# Exploring an antibody interface with D-alanine–poly(phosphoribitol) ligase subunit 2

The target is D-alanine–poly(phosphoribitol) ligase subunit 2. Its site is largely helical, with exposed hydrophobic side chains bordered by acidic ones.

Target sequence: MENEILALFEKVLSRKVGFHDELIESDILDSILAVDMVLEVQDVYGCMIPPTDVATVLKTPADLARYIEGNR

Starting antibody Fv: VH: QVQLVQSGAEVKKPGASVKVSCKASGYTFTSRYIHWVRQAPGQGLEWMGYISPNSGRKNYHQNFKDRVTMTRDTSISTAYMELSRLRSDDTAVYYCARGSPVGGLVRAMDPWGQGTTVTVSS VL: DIVMSQSPSSLSASVGDRVTITCKSSQSIYLYLYDENLLAWYQQKPGKSPKLLIYWASNRLSGVPDRFSGSGSGTDFTLTISSLQPEDFATYYCQQDLRLWTFGQGTKLEIK

A model of the two together, with the target as the first chain:
């Protein structure tokens, strides 16, 4: 799961990130990229992140991995 | 009044490069994305990419990825688009356009610059 | 890329006519996150830069006359001008902004 999630973020961000890197407050993941990530998660895993949870779920790659595992 | 003012018309030879500037005023430059869109004579609109003036991060359309460079200088509220290895079919009007707020939800473009005509001819 | 197809490519109409321009996307441009369709309409007059009219399919930008309206969802969208005015002579473009940004090929509106 970790490598798949990191590859997904690398695709959207055009850069590598660490599994525990904070992406929201750092402004690495802005609103355009957050929408792009939500769409990729829907496309690849069939998961629909609720609008109110986007900032929490996409805070780190580890958070997304945990969300996907819990919603498979 | 929100305004985007672009640099003047350019005439270039095939193989050269062109750098177009887009100076923003009337709003906080770092709060909004800058898109670049071109329009060949008698043709429609073609999205080239955007830059985040806040972070400097870019996203280029696949068709331009290997020839375009988008930059900005926040000290003078100016975005730049450079297109290299020009060919005759790069002849177009090049527009900058203000996009969504960084952190905003609307992704449409408003306003647009006046356009910069780039002519590539032998 | 999502392909945007406009119809018709051109049309002529008289002042006061109701004009309808359609736009079809190759896939849905609905974003569940916003509950909106990410479709914009632009007007471009000869020799001028484009001007945003409508965003999110039906939201008119401030300052745009209320004779302009947008509708549609999913893949099928319409721009309507309820009573055509002489200043509405222009080319109209739809644009999706869900997955990158792509424009329709344009519809040229000529006033008789």
């Amino acid at each position: 799961m970790e490598n798949e999630i990191l590859a997904l973020f690398e695709k959207v961000l055009s850069r590598k990130v660490g599994f525990h890197d904070e992406l929201i407050e750092s402004d690495i993941l802005d609103s355009i990229l957050a929408v792009d990530m939500v769409l990729e998660v829907q496309d690849v895993y069939g998961c629909m992140i609720p609008p109110t949870d986007v900032a929490t779920v996409l805070k780190t790659p580890a958070d997304l991995a945990r969300y996907i595992e819990g919603n498979r | 009044q929100v305004q985007l003012v672009q640099s003047g018309a350019e005439v270039k030879k095939p193989g050269a490069s062109v750098k177009v500037s887009c100076k923003a005023s009337g709003y906080t430059f770092t709060s909004r994305y800058i898109h670049w869109v071109r329009q060949a004579p008698g043709q429609g609109l073609e999205w080239m990419g955007y830059i985040s003036p806040n972070s400097g991060r870019k996203n280029y359309h696949q068709n331009f990825k290997d020839r375009v460079t988008m930059t900005r200088d926040t000290s003078i509220s100016t975005a730049y688009m450079e297109l290299s290895r020009l060919r005759s079919d790069d002849t177009a009007v090049y527009y900058c356009a203000r996009g969504s707020p960084v952190g905003g939800l609307v992704r449409a473009m408003d306003p647009w610059g006046q356009g910069t005509t780039v002519t590539v001819s032998s | 890329d999502i392909v945007m197809s406009q119809s018709p490519s051109s049309l002529s109409a008289s002042v006061g006519d109701r004009v309808t321009i359609t736009c079809k996307s190759s896939q849905s441009i609905y974003l569940y996150l916003y509950d909106e369709n990410l479709l914009a309409w632009y007007q471009q007059k000869p020799g001028k830069s484009p001007k945003l009219l409508i965003y999110w399919a039906s939201n008119r930008l401030s300052g745009v006359p209320d004779r302009f309206s947008g509708s549609g969802s999913g893949t099928d969208f319409t721009l309507t001008i309820s009573s055509l005015q002489p200043e509405d002579f222009a080319t109209y473009y739809c644009q999706q902004d869900l997955r990158l940004w792509t424009f329709g090929q344009g519809t040229k509106l000529e006033i008789k």

Antibody residues carry HC (heavy chain) or LC (light chain) and are numbered sequentially along each chain; unprefixed residues belong to the target. Each variant is made from the best design so far, the baseline, and compared with it. All structures and binding effects here are computed, not measured in a laboratory.

## 1. HC Y33R and LC L98W

Problem: Does HC Y33R with LC L98W reduce predicted binding?

Solution: Yes, sharply, and no reliable pose emerges. In the baseline, HC Tyr33 hydrogen-bonds to Asp30 and rests against Ile32, while LC Leu98 contacts Leu39. Arginine may suit the acid but cover Ile32 poorly, or tryptophan may crowd Leu39.

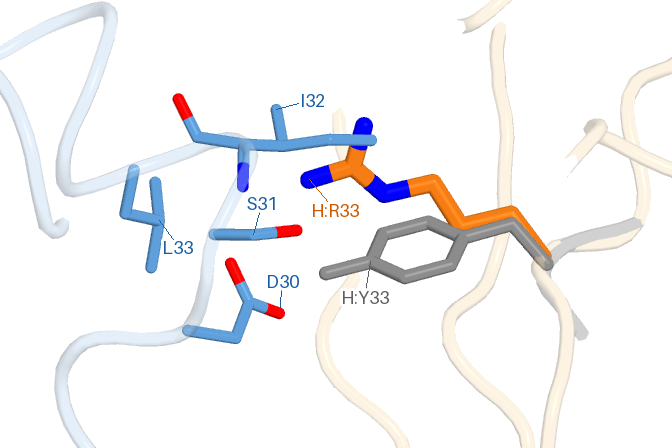
HC Y33R overlaid on the baseline pose near Asp30 and Ile32, with the old side chain gray, the new orange and target residues blue. These views use one predicted model apiece and draw its polar contacts as dashes; some don't hold up in repeat predictions, and the text doesn't count them.

## 2. HC Y33K and LC R99I

Problem: What do HC Y33K and LC R99I do to predicted affinity?

Solution: They lower it greatly, leaving the pose uncertain. Lysine lacks the ring that lies against Ile32, and isoleucine cannot reproduce LC Arg99's salt bridge to Asp43. Either loss could matter.

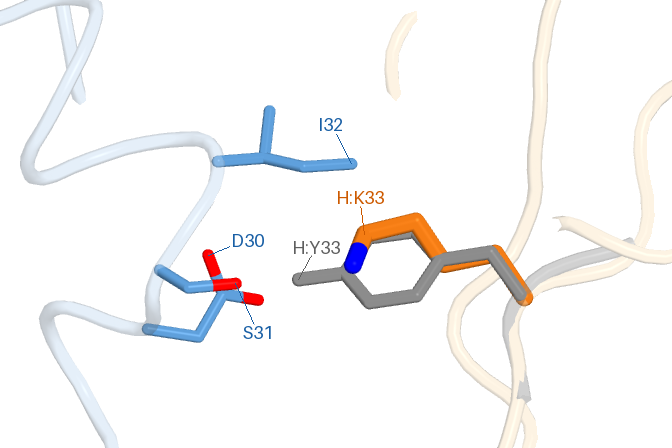
HC Y33K overlaid on the baseline pose near Asp30 and Ile32.

## 3. HC G103L and LC R99E

Problem: For binding, is HC G103L with LC R99E an upgrade or a downgrade?

Solution: A large predicted downgrade, without a dependable pose. HC Gly103 hydrogen-bonds to Ser31 through its backbone, an arrangement leucine might distort. Glutamate probably turns attraction to Asp43 into repulsion.

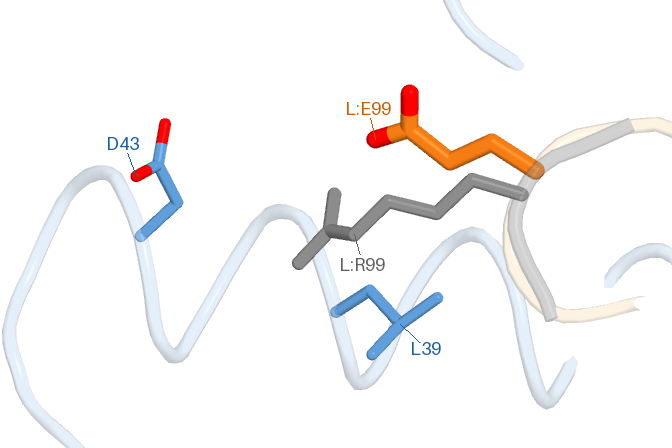
LC R99E beside Leu39 and Asp43.

## 4. HC R57Y and LC Y32F

Problem: Does HC R57Y with LC Y32F reduce predicted binding?

Solution: Yes, severely, and the antibody cannot be placed confidently. HC Arg57 contacts Leu33 and pairs with Asp30 through a charge tyrosine lacks. LC Tyr32 sits against Val38 and Met48 and hydrogen-bonds to the Ile49 backbone, which phenylalanine's side chain cannot do.

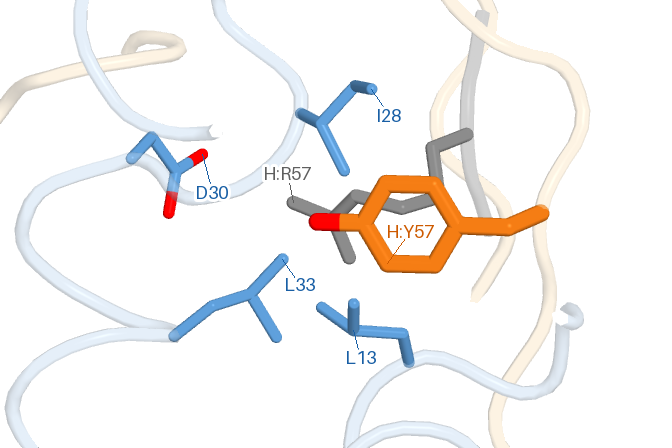
HC R57Y near Asp30 and Leu33.

## 5. LC Y32L and LC R99N

Problem: What do LC Y32L and LC R99N do to affinity?

Solution: Predicted affinity falls steeply, with no trustworthy pose. Leucine has no hydroxyl for the Ile49 backbone. Asparagine, short and neutral, gives up the Asp43 salt bridge and may not reach Leu39.

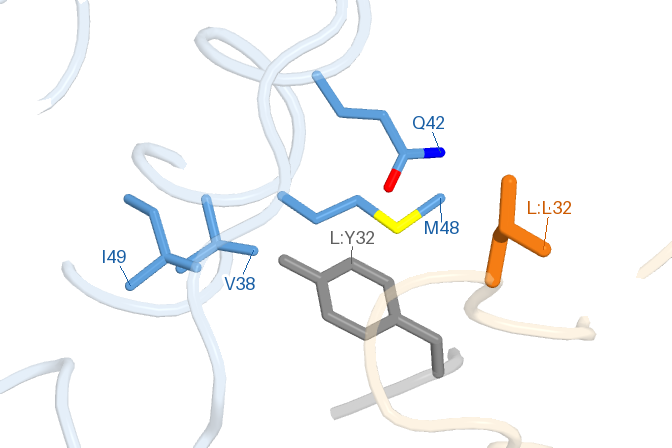
LC Y32L near Val38, Met48 and Ile49.

## 6. HC S100W and LC L98M

Problem: Is HC S100W with LC L98M an upgrade or a downgrade for binding?

Solution: A major predicted downgrade, with the pose unresolved. HC Ser100 only grazes Ile32, but there may be no room for tryptophan. Flexible methionine may also fit Leu39 less well than LC Leu98 does.

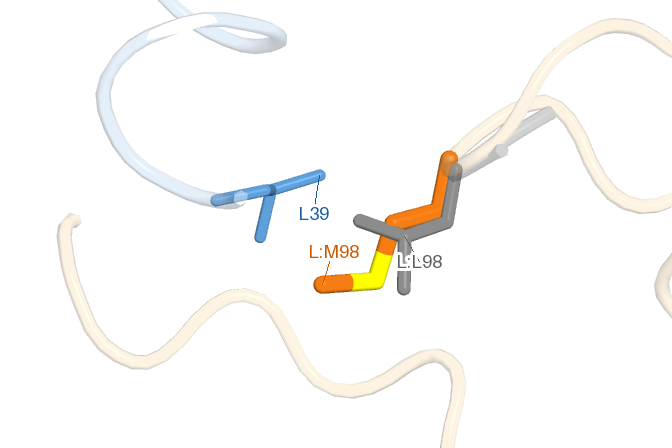
LC L98M overlaid on the baseline pose beside Leu39.

## 7. HC G103D and HC V106I

Problem: Does HC G103D with HC V106I reduce predicted binding?

Solution: No, it increases it, and this variant becomes the baseline. HC Asp103 loses glycine's backbone bond to Ser31, but the neighbouring HC Val102 backbone now hydrogen-bonds there. HC position 106 has no lasting contact before or after. The gain may come from reshaping this CDR-H3 loop, through either mutation or both.

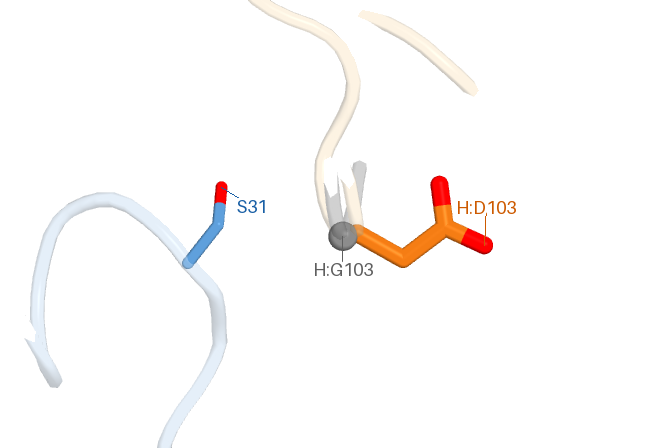
HC G103D beside Ser31.

## 8. LC L33G and LC W101Y

Problem: What do LC L33G and LC W101Y do to predicted affinity?

Solution: They lower it substantially. Glycine gives up nearly all of LC Leu33's packing against Val38, Pro51 and Val54, and LC Tyr101 loses tryptophan's contact with Ile32. LC Tyr34 picks up Pro51, but LC Tyr32 loses Val38 and its Ile49 bond, suggesting that the disturbance spreads along CDR-L1.

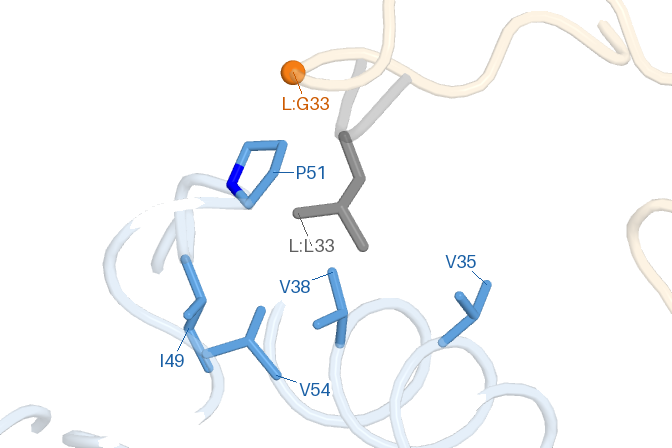
LC L33G near Val38, Pro51 and Val54.

## 9. LC L33P and LC W101Y

Problem: For binding, is LC L33P with LC W101Y an upgrade or a downgrade?

Solution: A steep predicted downgrade, with no credible pose. Proline is nonpolar, but lacks leucine's reach toward Val38 and Pro51 and constrains the backbone. LC W101Y, shared with the previous variant, could also explain both drops.

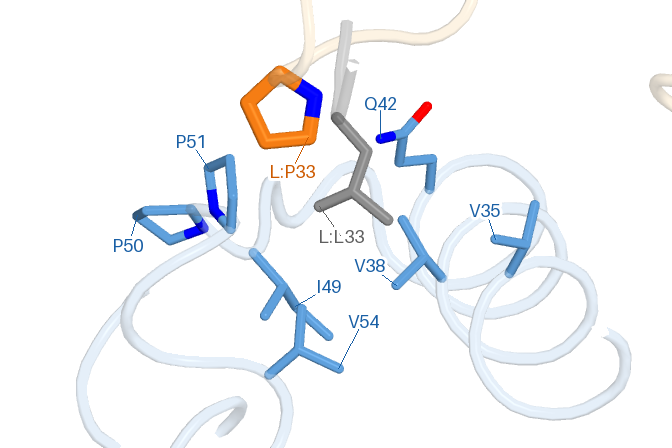
LC L33P near Val38, Pro51 and Val54.

## 10. HC V102H and LC Y34L

Problem: Does HC V102H with LC Y34L reduce binding?

Solution: No, predicted binding roughly holds, and the baseline stays. HC His102 keeps the backbone bonds to Ser31 and adds contact with Asp30, while HC Asn54 gains a hydrogen bond to Asp27. LC Leu34 loses tyrosine's packing against Val35, perhaps cancelling those gains.

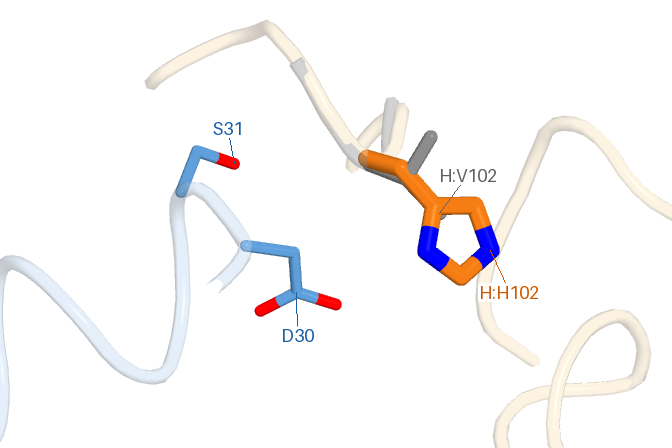
HC V102H beside Asp30 and Ser31.

## 11. HC R57Y and HC D103G

Problem: What do HC R57Y and HC D103G do to predicted affinity?

Solution: They lower it. HC Tyr57 keeps arginine's current contacts, Leu13 and Leu33, and adds a bond to the Leu13 backbone. However, HC Val102 loses its Ser31 bonds even though HC Ile106 remains. This suggests that HC Asp103 helps shape the loop, though neither mutation is isolated.

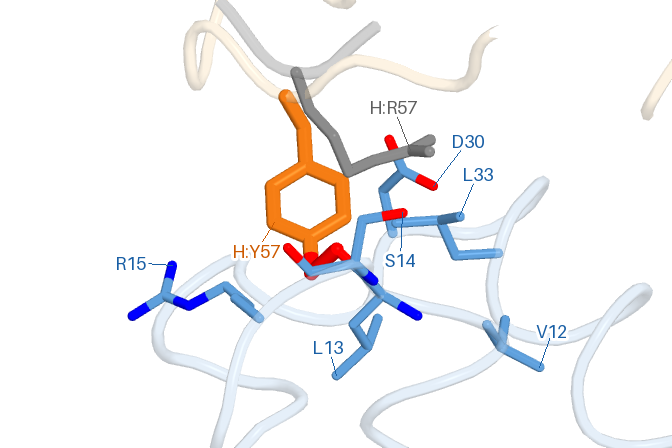
HC R57Y near Leu13 and Leu33.

## 12. HC R32Y and HC V102T

Problem: Is HC R32Y with HC V102T an upgrade or a downgrade for binding?

Solution: A predicted upgrade, and the new baseline. HC Thr102 retains valine's branched shape and its backbone bonds to Ser31, while HC position 32 makes no steady contact either way. HC Ser100 now settles against Ile32, but the contacts otherwise leave the gain unexplained.

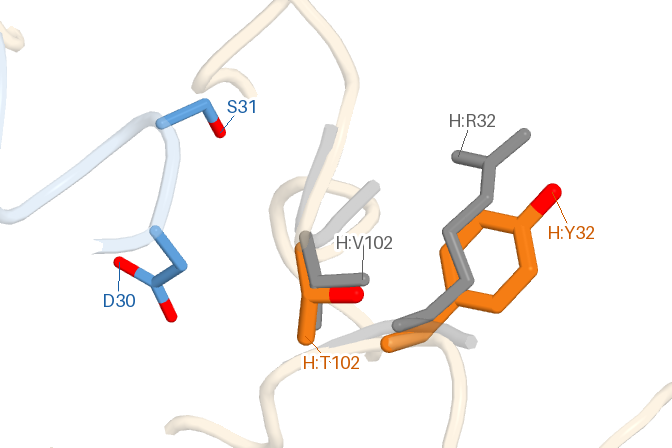
HC V102T and HC R32Y, shown with Asp30 and Ser31.

## 13. HC R57Y and HC S100Y

Problem: Does HC R57Y with HC S100Y reduce predicted binding?

Solution: Yes, it does. In this baseline, HC Arg57 hydrogen-bonds to the Val12 and Leu13 backbones and contacts Leu33, whereas tyrosine merely brushes Leu13. HC Tyr100 loses serine's Ile32 contact despite being larger, and LC Tyr34 leaves Val35. These losses probably add up.

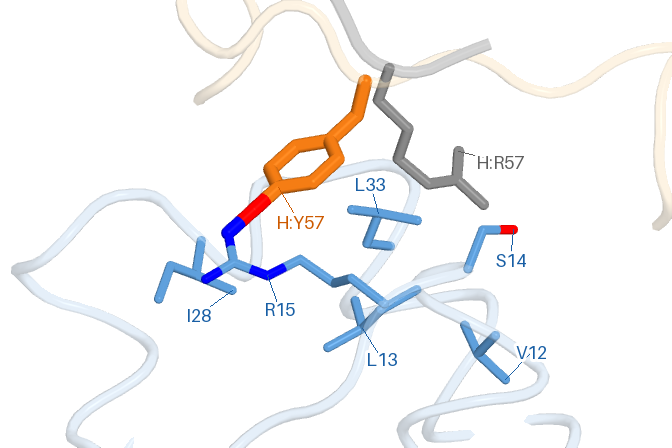
HC R57Y near Val12, Leu13 and Leu33.

## 14. HC Y33H and LC L33I

Problem: What do HC Y33H and LC L33I do to predicted affinity?

Solution: They raise it, and both join the baseline. HC His33 still hydrogen-bonds to Asp30 and offers Ile32 a ring. LC Ile33 keeps Val38 and Pro51 but loses Val35, which HC Arg107 takes up while dropping its Asp36 salt bridge. HC Ser100 also leaves Ile32. The fit may be better, but the contacts alone do not show why.

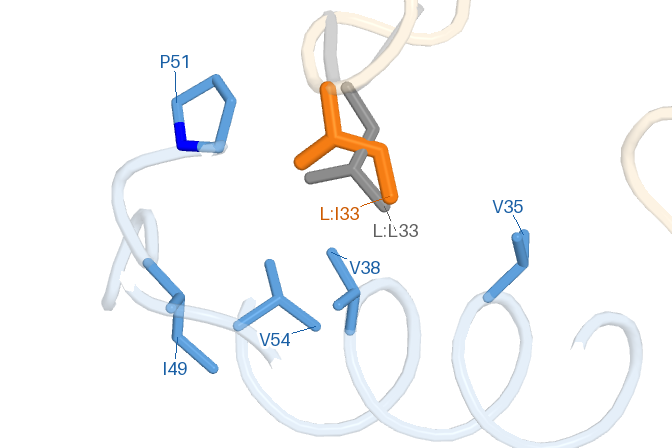
LC L33I near Val35, Val38 and Pro51.

## 15. HC H33Y and LC Y32F

Problem: For binding, is HC H33Y with LC Y32F an upgrade or a downgrade?

Solution: A large predicted downgrade. HC Tyr33 resumes its earlier contacts, while LC Phe32 keeps Val38 and Met48 but loses Ile49, hydrogen bond included. HC Arg57 loses its Val12 bond, and HC Arg107 leaves Val35. The missing hydroxyl is a plausible cause, though the reversion may contribute.

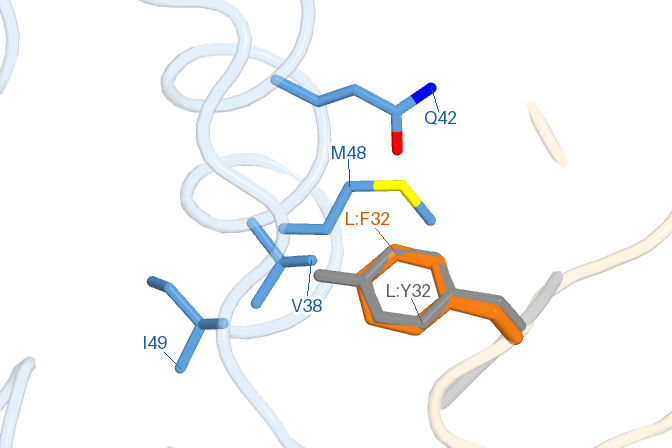
LC Y32F near Val38, Met48 and Ile49.

## 16. HC G104T and LC Y32L

Problem: Does HC G104T with LC Y32L reduce predicted binding?

Solution: Yes, heavily, and no convincing pose forms. Leucine again removes LC Tyr32's ring and the hydroxyl that meets Ile49. HC Gly104 only skims Ser31, but threonine may restrict a turn that glycine allows.

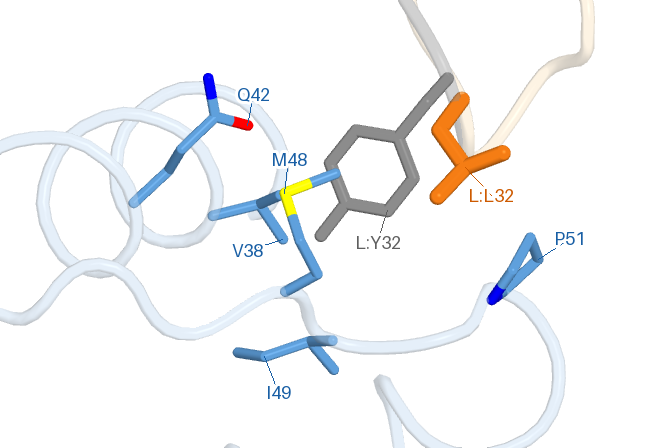
LC Y32L near Val38, Met48 and Ile49.

## 17. HC Y50S and HC R107W

Problem: What do HC Y50S and HC R107W do to affinity?

Solution: Predicted affinity drops sharply. The small HC Ser50 loses tyrosine's packing against Ile32, and HC Trp107 loses arginine's against Val35. New contacts, HC Ile106 with Ile32 and LC Tyr32 with Gln42, apparently do not compensate.

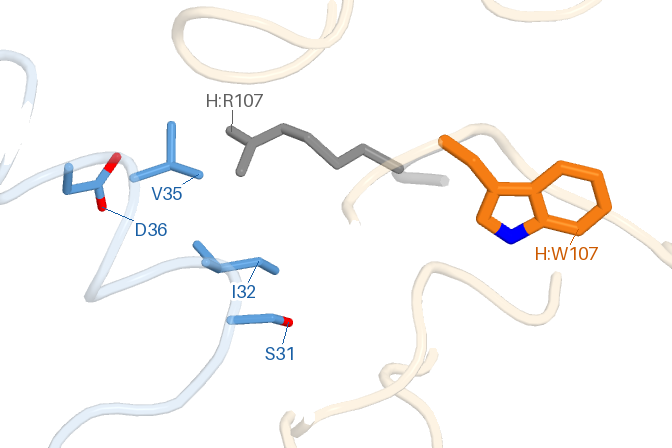
HC R107W near Val35 and Asp36.

## The resulting design

Variant 14 is the best overall and is predicted to bind far better than the start, with a confidently modelled interface. It carries HC R32Y, Y33H, V102T, G103D and V106I, plus LC L33I.

Final sequence: VH: QVQLVQSGAEVKKPGASVKVSCKASGYTFTSYHIHWVRQAPGQGLEWMGYISPNSGRKNYHQNFKDRVTMTRDTSISTAYMELSRLRSDDTAVYYCARGSPTDGLIRAMDPWGQGTTVTVSS VL: DIVMSQSPSSLSASVGDRVTITCKSSQSIYLYIYDENLLAWYQQKPGKSPKLLIYWASNRLSGVPDRFSGSGSGTDFTLTISSLQPEDFATYYCQQDLRLWTFGQGTKLEIK

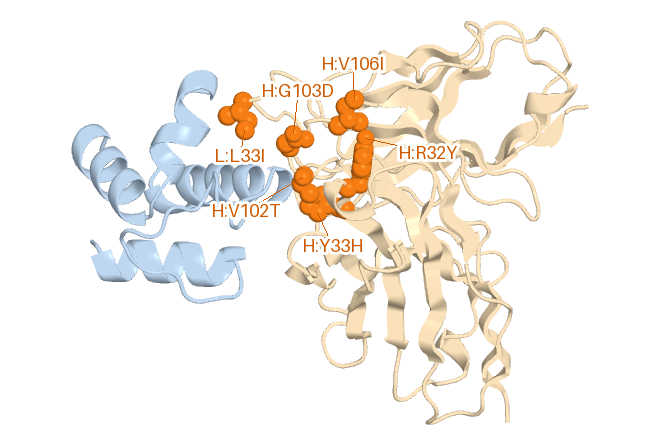
The final complex, with the target pale blue, the antibody pale orange and side chains that differ from the start as orange spheres.

## What this target wants

Because the mutations come in pairs, single-position preferences are inferences. The predictions favor covering the hydrophobic surface: rings at HC 33, HC 50 and LC 101 around Ile32; LC Leu31, LC Tyr34 and HC Arg107 against Val35; a branched aliphatic residue at LC 33 for Val38 and Pro51; and LC Leu98 on Leu39.

Around that surface, they favor well-placed polar groups: HC His33 for Asp30, LC Arg99 for Asp43, HC Arg57 for the Val12 and Leu13 backbones, and LC Tyr32's hydroxyl for the Ile49 backbone. Ser31 is held by the backbone of HC Pro101 and HC Thr102, possibly supported by HC Asp103, so loop shape appears to matter more there than side-chain contact.

The predictions argue against replacing LC Tyr32, LC Arg99, LC Trp101 or HC Arg57, shrinking LC 33 or HC 50, and putting large aromatics at HC 100 or HC 107. Despite nearby Asp30, they also favor a hydrogen-bonding ring at HC 33 over lysine or arginine.